# Substitutions in a nanobody against a Paenibacillus DUF3862 domain-containing protein

Target sequence: MESPSGNTGSAEKVEITKEKYDKINNGMTYKEIIKIVGGKGETITETGEEGSDLHGIGVMYRGKGEVGASATFIFVGDKLQAKSQFGLQ

Starting nanobody, numbered sequentially: QVQLQESGGGLVQPGGSLRLSCSASGSSFDFEAMGWYRQALGKQRELVANIESDGEMTYIDSVKGRFTISRDNAKNMVYLQMNSLKPEDTAVYFCNAIKILSENFARFEFYWGQGTQVTVSS

Here is the predicted structure of the unmutated complex.
Amino acid sequence: MESPSGNTGSAEKVEITKEKYDKINNGMTYKEIIKIVGGKGETITETGEEGSDLHGIGVMYRGKGEVGASATFIFVGDKLQAKSQFGLQ
Amino acid sequence: QVQLQESGGGLVQPGGSLRLSCSASGSSFDFEAMGWYRQALGKQRELVANIESDGEMTYIDSVKGRFTISRDNAKNMVYLQMNSLKPEDTAVYFCNAIKILSENFARFEFYWGQGTQVTVSS
Repeated sequence: MESPSGNTGSAEKVEITKEKYDKINNGMTYKEIIKIVGGKGETITETGEEGSDLHGIGVMYRGKGEVGASATFIFVGDKLQAKSQFGLQ
Repeated sequence: QVQLQESGGGLVQPGGSLRLSCSASGSSFDFEAMGWYRQALGKQRELVANIESDGEMTYIDSVKGRFTISRDNAKNMVYLQMNSLKPEDTAVYFCNAIKILSENFARFEFYWGQGTQVTVSS
């Protein structure tokens, strides 16, 4: 996917803090997480049929903290099942 | 190739207990997360309990205090102990697992079992 053709803006300015990461719990939808963080993250992987309860996506946010700080969220059926972070403050 | 197999479902009266087991085979037992989902007739499949590779456990509110998830990496097993069962817990219960295939999270796979029926009825 070379041409970003979305509406406007991009996700590169959105950063997640440790405080926001800690508010995100398994079972939340991506929509809910977008509201907490303040924007979309980068979709880094996607499997399965969109809309099915077997659809999986992995989303990454760059974060505040150590060099390379980030968080990753893995959704199954539009619900968060796994999260991990490195270096967030 | 990863295969998940559930067992332990059945018919029980309200207030009873069941222990579901999920056997994983076909690959190393290094899943990022394993969980139990359930699907009642006419409803969407919902997360019930989840356990991550660091041991962190998550439950939906309706089962907190009644259900306990655990994993035994040496036996390649995940369990769901279900106590104080209620009729609304009636559903097909599915085990699932998430395996990350690269260090930068560029690829992941998820796996499902075939499901085991739990029926809570007098």

All structures and binding outcomes here came from a structure prediction model, and none was measured.

## The CDR loops facing target Q81, I74 and N26

Step 1 made the nanobody substitution G35V, which was predicted to bind worse than the starting design, the initial baseline. G35 in CDR1 had only grazed target Q81. The variant could not be placed reliably, so crowding by valine remained a guess. The baseline stood.

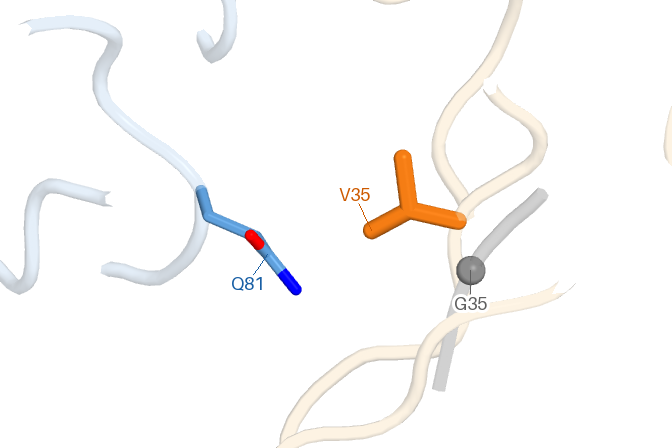
G35V near target Q81, with the old side chain gray, the new one orange and target residues blue. The close-ups each come from a single predicted structure, whose polar contacts are dashed; the discussion ignores those that don't recur across predictions.

Step 2, I100W in CDR3, ranked about level with the baseline and was not kept. Isoleucine had rested against target I74. Tryptophan held that contact and reached target T72, which binder F105 stopped touching, so the larger side chain may simply have traded one contact for another.

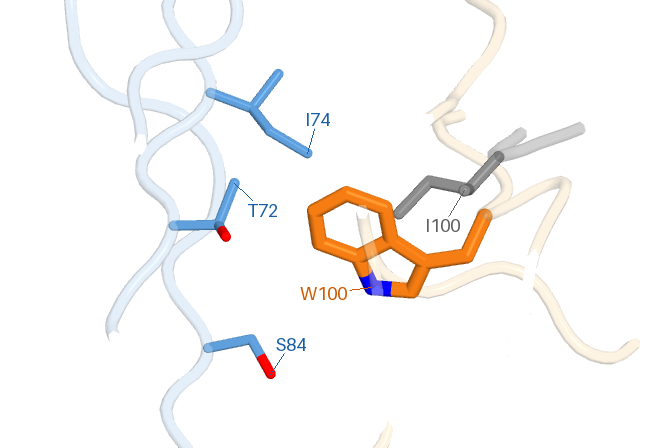
I100W with target T72, I74 and S84.

Step 3 combined N50Y, E52W and I98R, underperformed in silico and was dropped. In CDR2, N50 had hydrogen-bonded to target Q81, including its backbone, and E52 to target N26, while I98 in CDR3 lay against target I74 and Q81. Added bulk or charge could have disrupted these fits, but no dependable pose emerged and no single substitution could be blamed.

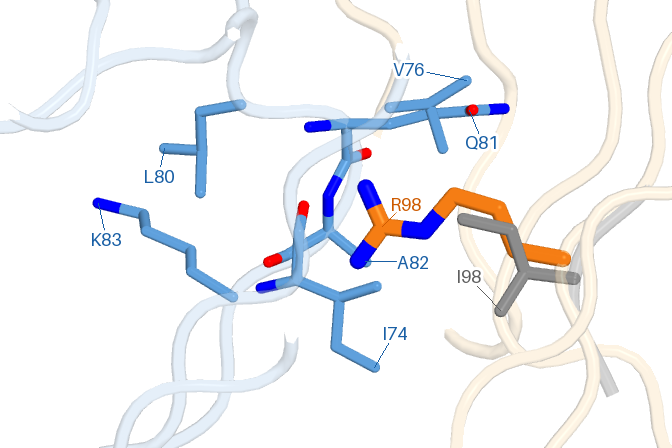
I98R laid onto the earlier design's pose, with target I74, V76 and L80 to K83.

Step 4 tried E52D alone, and predicted affinity was essentially unchanged. Aspartate keeps the charge on a shorter arm, but the pose was too uncertain to show whether the hydrogen bond to target N26 survived. The baseline retained E52.

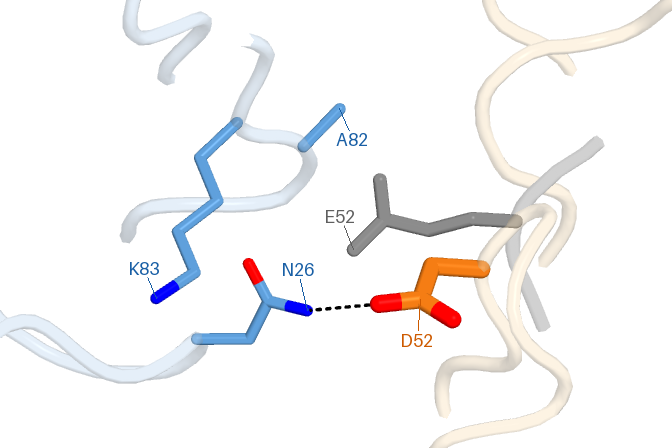
E52D with target N26, A82 and K83.

## CDR3 along the target strands, and the CDR2 edge

Step 5 paired F105S with F108L, was predicted to bind better and became the baseline. F105 had leaned on target T72 and S84, whereas serine made no lasting contact. F108 had covered target T45, G56, I57 and I74; leucine kept T45 and I74 and added a backbone hydrogen bond to T45. Binder F110 also reached target I74. Removing bulk may have let the loop settle, though the two effects were not separated.

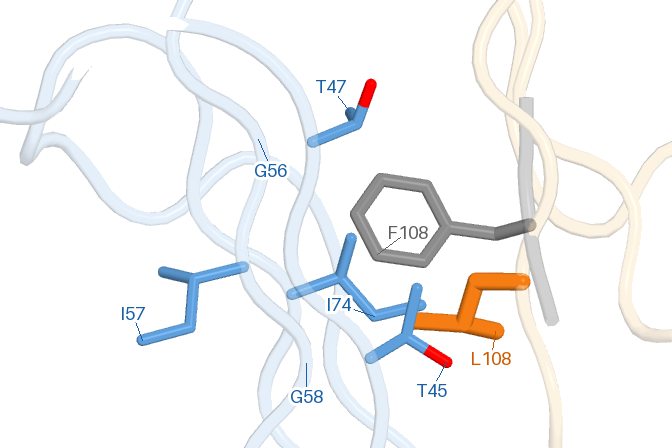
F108L with target T45, T47, G56 to G58 and I74.

Step 6, L108G, was computed to be roughly neutral and was not adopted. Glycine gave up leucine's packing against target T45 and I74 but preserved the backbone hydrogen bond to T45. This suggested that the leucine side chain had contributed little.

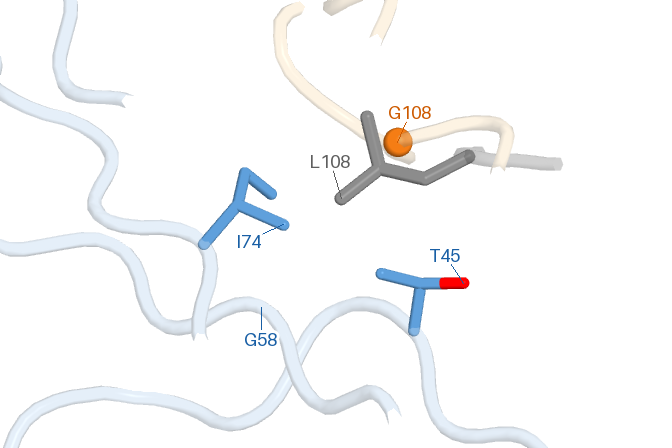
L108G with target T45, G58 and I74.

Step 7 introduced T58S, E103P and N104D, which together outperformed the baseline in silico and replaced it. In CDR2, serine retained threonine's hydrogen bond to target N26 without its packing. CDR3 positions 103 and 104 had no persistent target contact before or after. Proline might have stiffened the loop, but the contacts did not explain the gain.

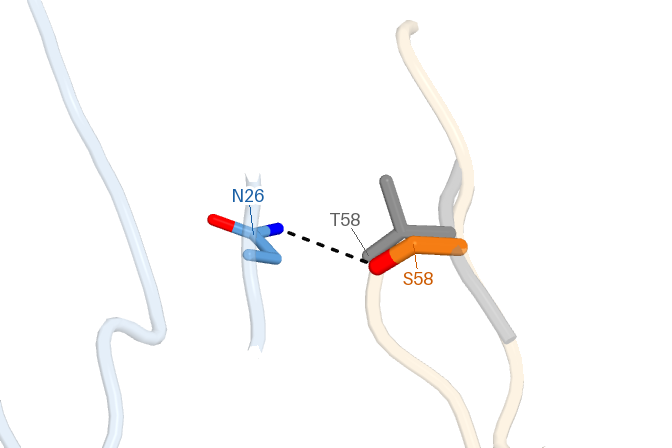
T58S with target N26.

Step 8 combined E52D, I98L and A106V, ranked far worse and was discarded. D52 still bonded to target N26 but lost glutamate's hydrogen bond to the target K83 backbone. L98 touched target I74 and Q81 as isoleucine had, and V106 added target T45 to alanine's contact with target I44. The pose shifted, and framework Y37 lost target V76 and Q81. That displacement may have outweighed the local gains.

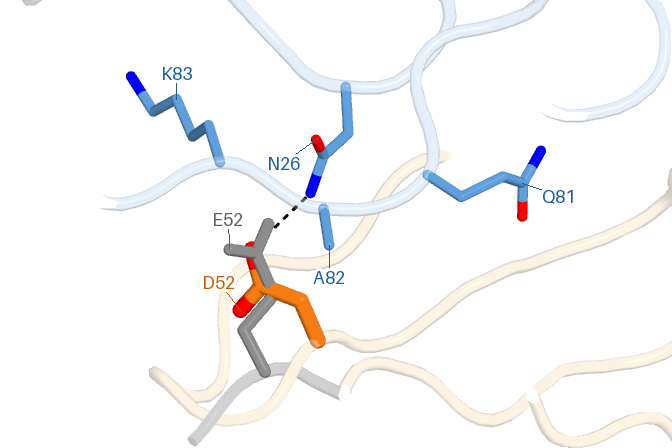
E52D with target N26, Q81, A82 and K83.

With step 9, L108F, predicted affinity was higher, and the variant became the baseline. Leucine had touched target T45 and I74; in a shifted pose, the restored ring spread across target T47, G56, I57, G58 and I74. Glycines leave a strand's backbone exposed, which plausibly suited a flat aromatic ring. Binder A33 also met target Q81 and A82. Since position 108 was back to its starting residue, F105S was all that survived of step 5.

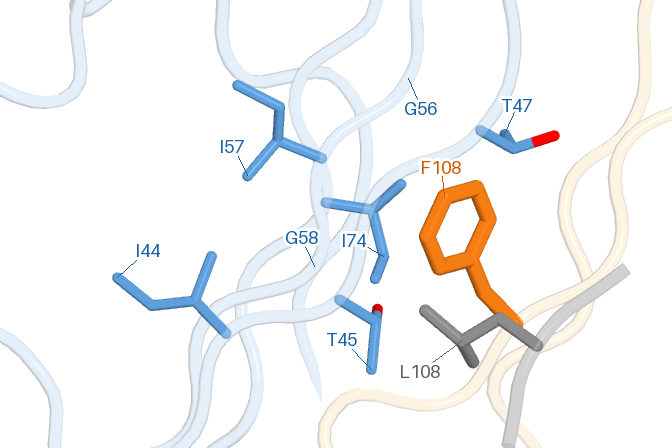
L108F with target I44, T45, T47, G56 to G58 and I74.

Step 10, R107K in CDR3, left the ranking about where it was and was not carried forward. Both positively charged side chains merely brushed target T45, consistent with a peripheral position. A new backbone hydrogen bond from binder D104 to target S70 brought no evident benefit.

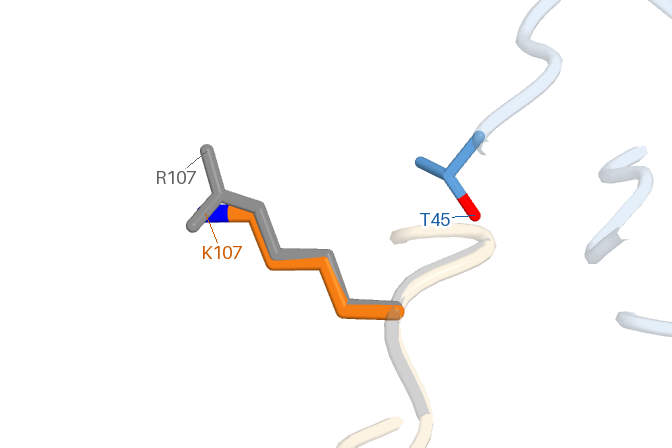
R107K with target T45.

## The patch around target I74 and A82

Step 11, E52D with I98V, was predicted to bind much worse and was rejected. Position 52 exchanged a faint contact with target K83 for an equally faint one with target N26. Valine touched target I74, Q81 and A82 just as isoleucine had, while binder N50 lost a hydrogen bond to target N26. The shorter valine may have filled its space less well, but the contacts hardly accounted for so large a drop.

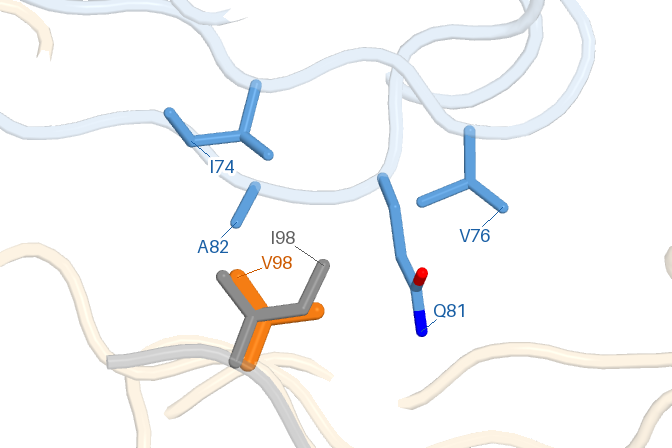
I98V with target I74, V76, Q81 and A82.

Step 12 combined E52D, I98V and S105G and underperformed badly in silico, leaving the baseline in place. S105 had skimmed target T43, T45, M60 and T72, and the variant yielded no trustworthy pose. Glycine could have loosened the loop, but the other two substitutions had already fared poorly without it.

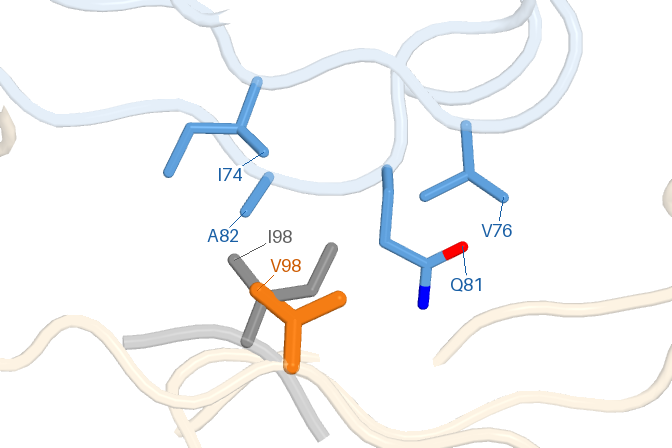
I98V, from the combination with E52D and S105G, with target I74, V76, Q81 and A82.

Step 13, I100E, was computed to be strongly unfavorable and was not kept. Isoleucine had nestled among target T72, I74, A82, K83 and S84. Glutamate held no stable contact, the pose moved, and binder A33 left target Q81 and A82. Given that tryptophan had been tolerated earlier, this site probably required a nonpolar side chain more than a particular size, since burying a carboxylate is costly.

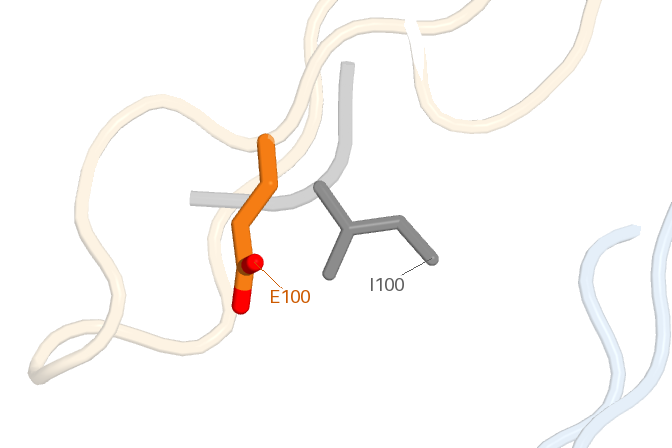
I100E, with the old binder laid onto the new pose and no target residue near enough to draw.

## Binder A106 and its surroundings

For step 14, A33S with A106S, predicted affinity was far lower, and the baseline was retained. A33 in CDR1 had sat against target Q81 and A82. A106 had been tucked against target T43, G58, V59 and M60, with backbone hydrogen bonds to target T45 and T72. Hydroxyl groups may have been awkward in such close quarters, but the variant's placement was unreliable and either serine could have been responsible.

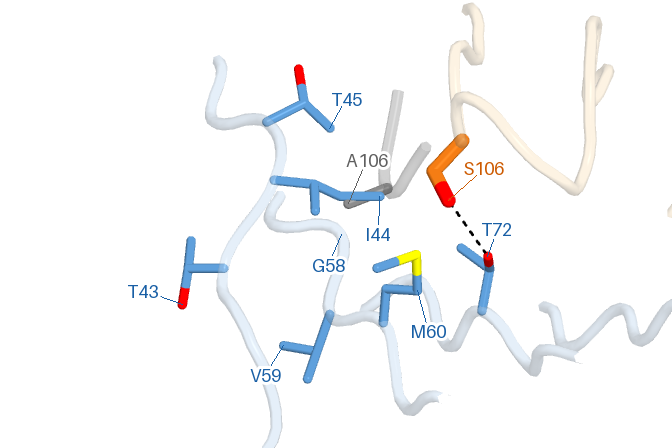
A106S with target T43 to T45, G58 to M60 and T72.

Step 15, D104A with A106L, ranked much worse and was set aside. D104 had lightly touched target M60, R62, S70 and T72, and alanine kept no regular contact. L106 lay against target I44 and T72 and retained the backbone bond to target T45, but left alanine's niche at target G58 to M60. Leucine was plausibly too large for it, although the lost aspartate could also have mattered.

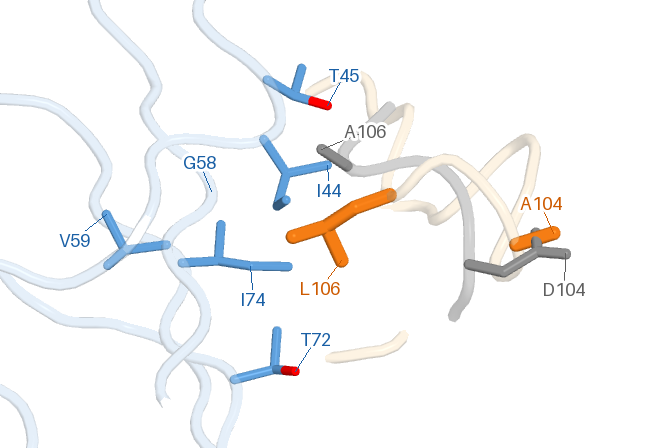
A106L and D104A, with the old binder laid onto the new pose, beside target I44, T45, G58, V59, T72 and I74.

Step 16 brought together E52D, I98V and A106S, was predicted to bind far worse and was dropped. No credible pose showed what became of I98's packing around target I74 or A106's fit beside target G58. Because E52D with I98V had already ranked poorly, this said little about serine itself.

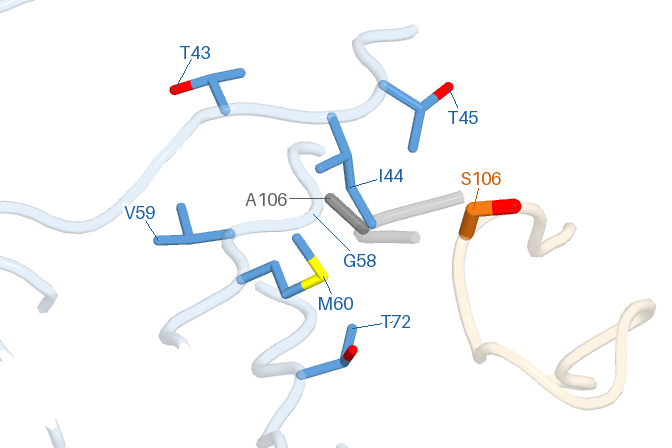
A106S, from the combination with E52D and I98V, with target T43 to T45, G58 to M60 and T72.

## The CDR3 tip and CDR2 position 52

Step 17, P103Y, was computed to be favorable and became the baseline. By then, P103 had backbone hydrogen bonds with target S70, A71 and T72 and lay against target S84, Q85 and F86. Tyrosine kept only the T72 bond and the S84 contact. Elsewhere, binder I98 and F110 reached target V76, and E52 regained the target K83 backbone. The benefit may therefore have come from reseating the wider interface, as the local contacts did not explain it.

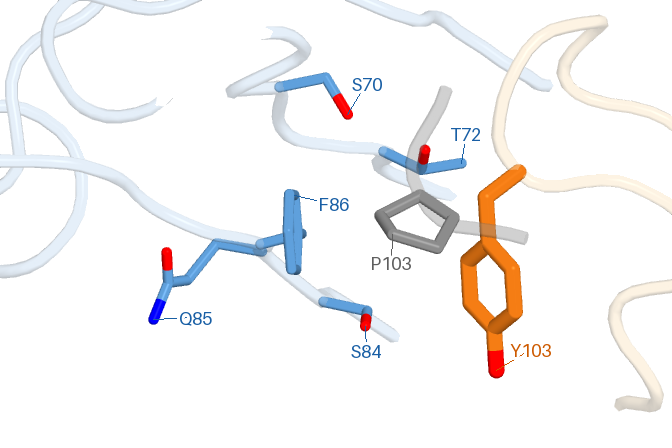
P103Y with target S70, T72 and S84 to F86.

Step 18, Y103N, underperformed by a wide margin in silico, so tyrosine stayed. Asparagine lost the hold on both target T72 and S84. Binder A33 also parted from target Q81 and A82, and framework R45 lost its salt bridge with target D53. A ring, whether proline's or tyrosine's, may have seated the loop tip better than a small polar side chain could.

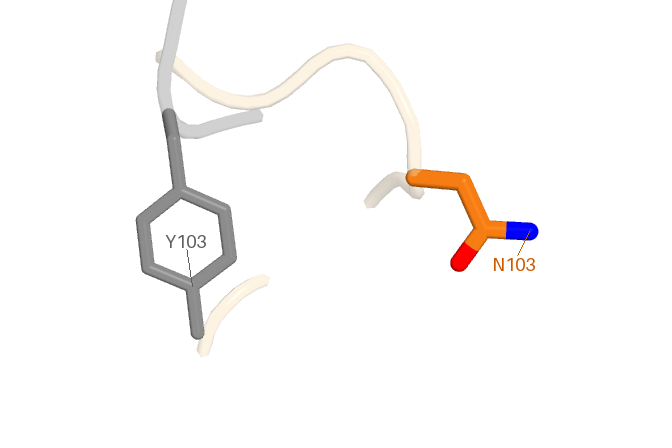
Y103N, with the old binder laid onto the new pose and no target residue near enough to draw.

Step 19, E52Q, made no appreciable difference to predicted affinity and was not adopted. Glutamine reproduced glutamate's hydrogen bonds to target N26 and the target K83 backbone, suggesting that the negative charge was dispensable.

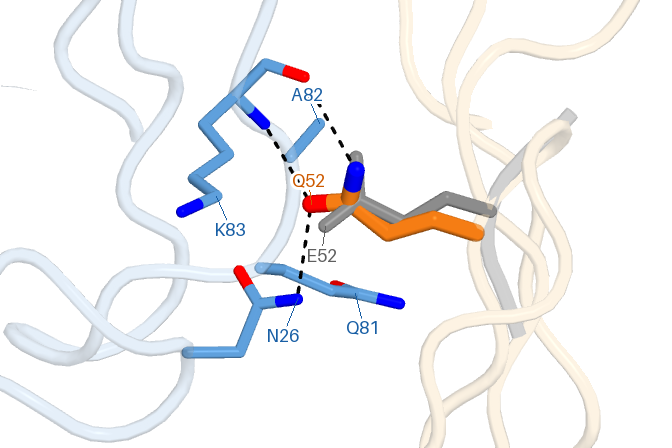
E52Q with target N26, Q81, A82 and K83.

## What this target wants from a binder

The best design came from step 17 and differed from the start by T58S, E103Y, N104D and F105S. It was predicted to bind far better than the starting nanobody, with a confidently modelled interface.

Final sequence: QVQLQESGGGLVQPGGSLRLSCSASGSSFDFEAMGWYRQALGKQRELVANIESDGEMSYIDSVKGRFTISRDNAKNMVYLQMNSLKPEDTAVYFCNAIKILSYDSARFEFYWGQGTQVTVSS

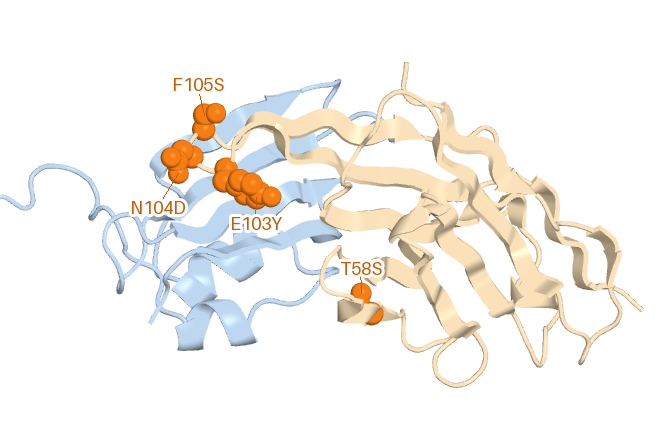
The whole final complex, with the target pale blue, the binder pale orange and side chains that differ from the start as orange spheres.

The predictions favored a largely nonpolar CDR3 laid across the target's strands. Binder I98 and I100 covered the region around target I74, F108 lay over target G56 to G58, and F110 spanned target L54 to G56 and V76. Position 100 needed a nonpolar side chain, position 108 did best with an aromatic ring, and tyrosine ranked highest at 103, beside target T72 and S84. The small S105 and A106 made backbone hydrogen bonds to target T45.

Polar contacts completed the modelled interface. Binder Y37, N50 and N96 hydrogen-bonded to target Q81, E52 and S58 to target N26, and R45 paired with target D53. Position 52 accepted glutamate or glutamine, and 107 arginine or lysine.

The predictions argued against valine at binder position 35, glutamate at 100 and asparagine at 103. Every variant that replaced I98 or A106 also ranked worse, but always alongside other substitutions, so the case for keeping those two was suggestive rather than isolated.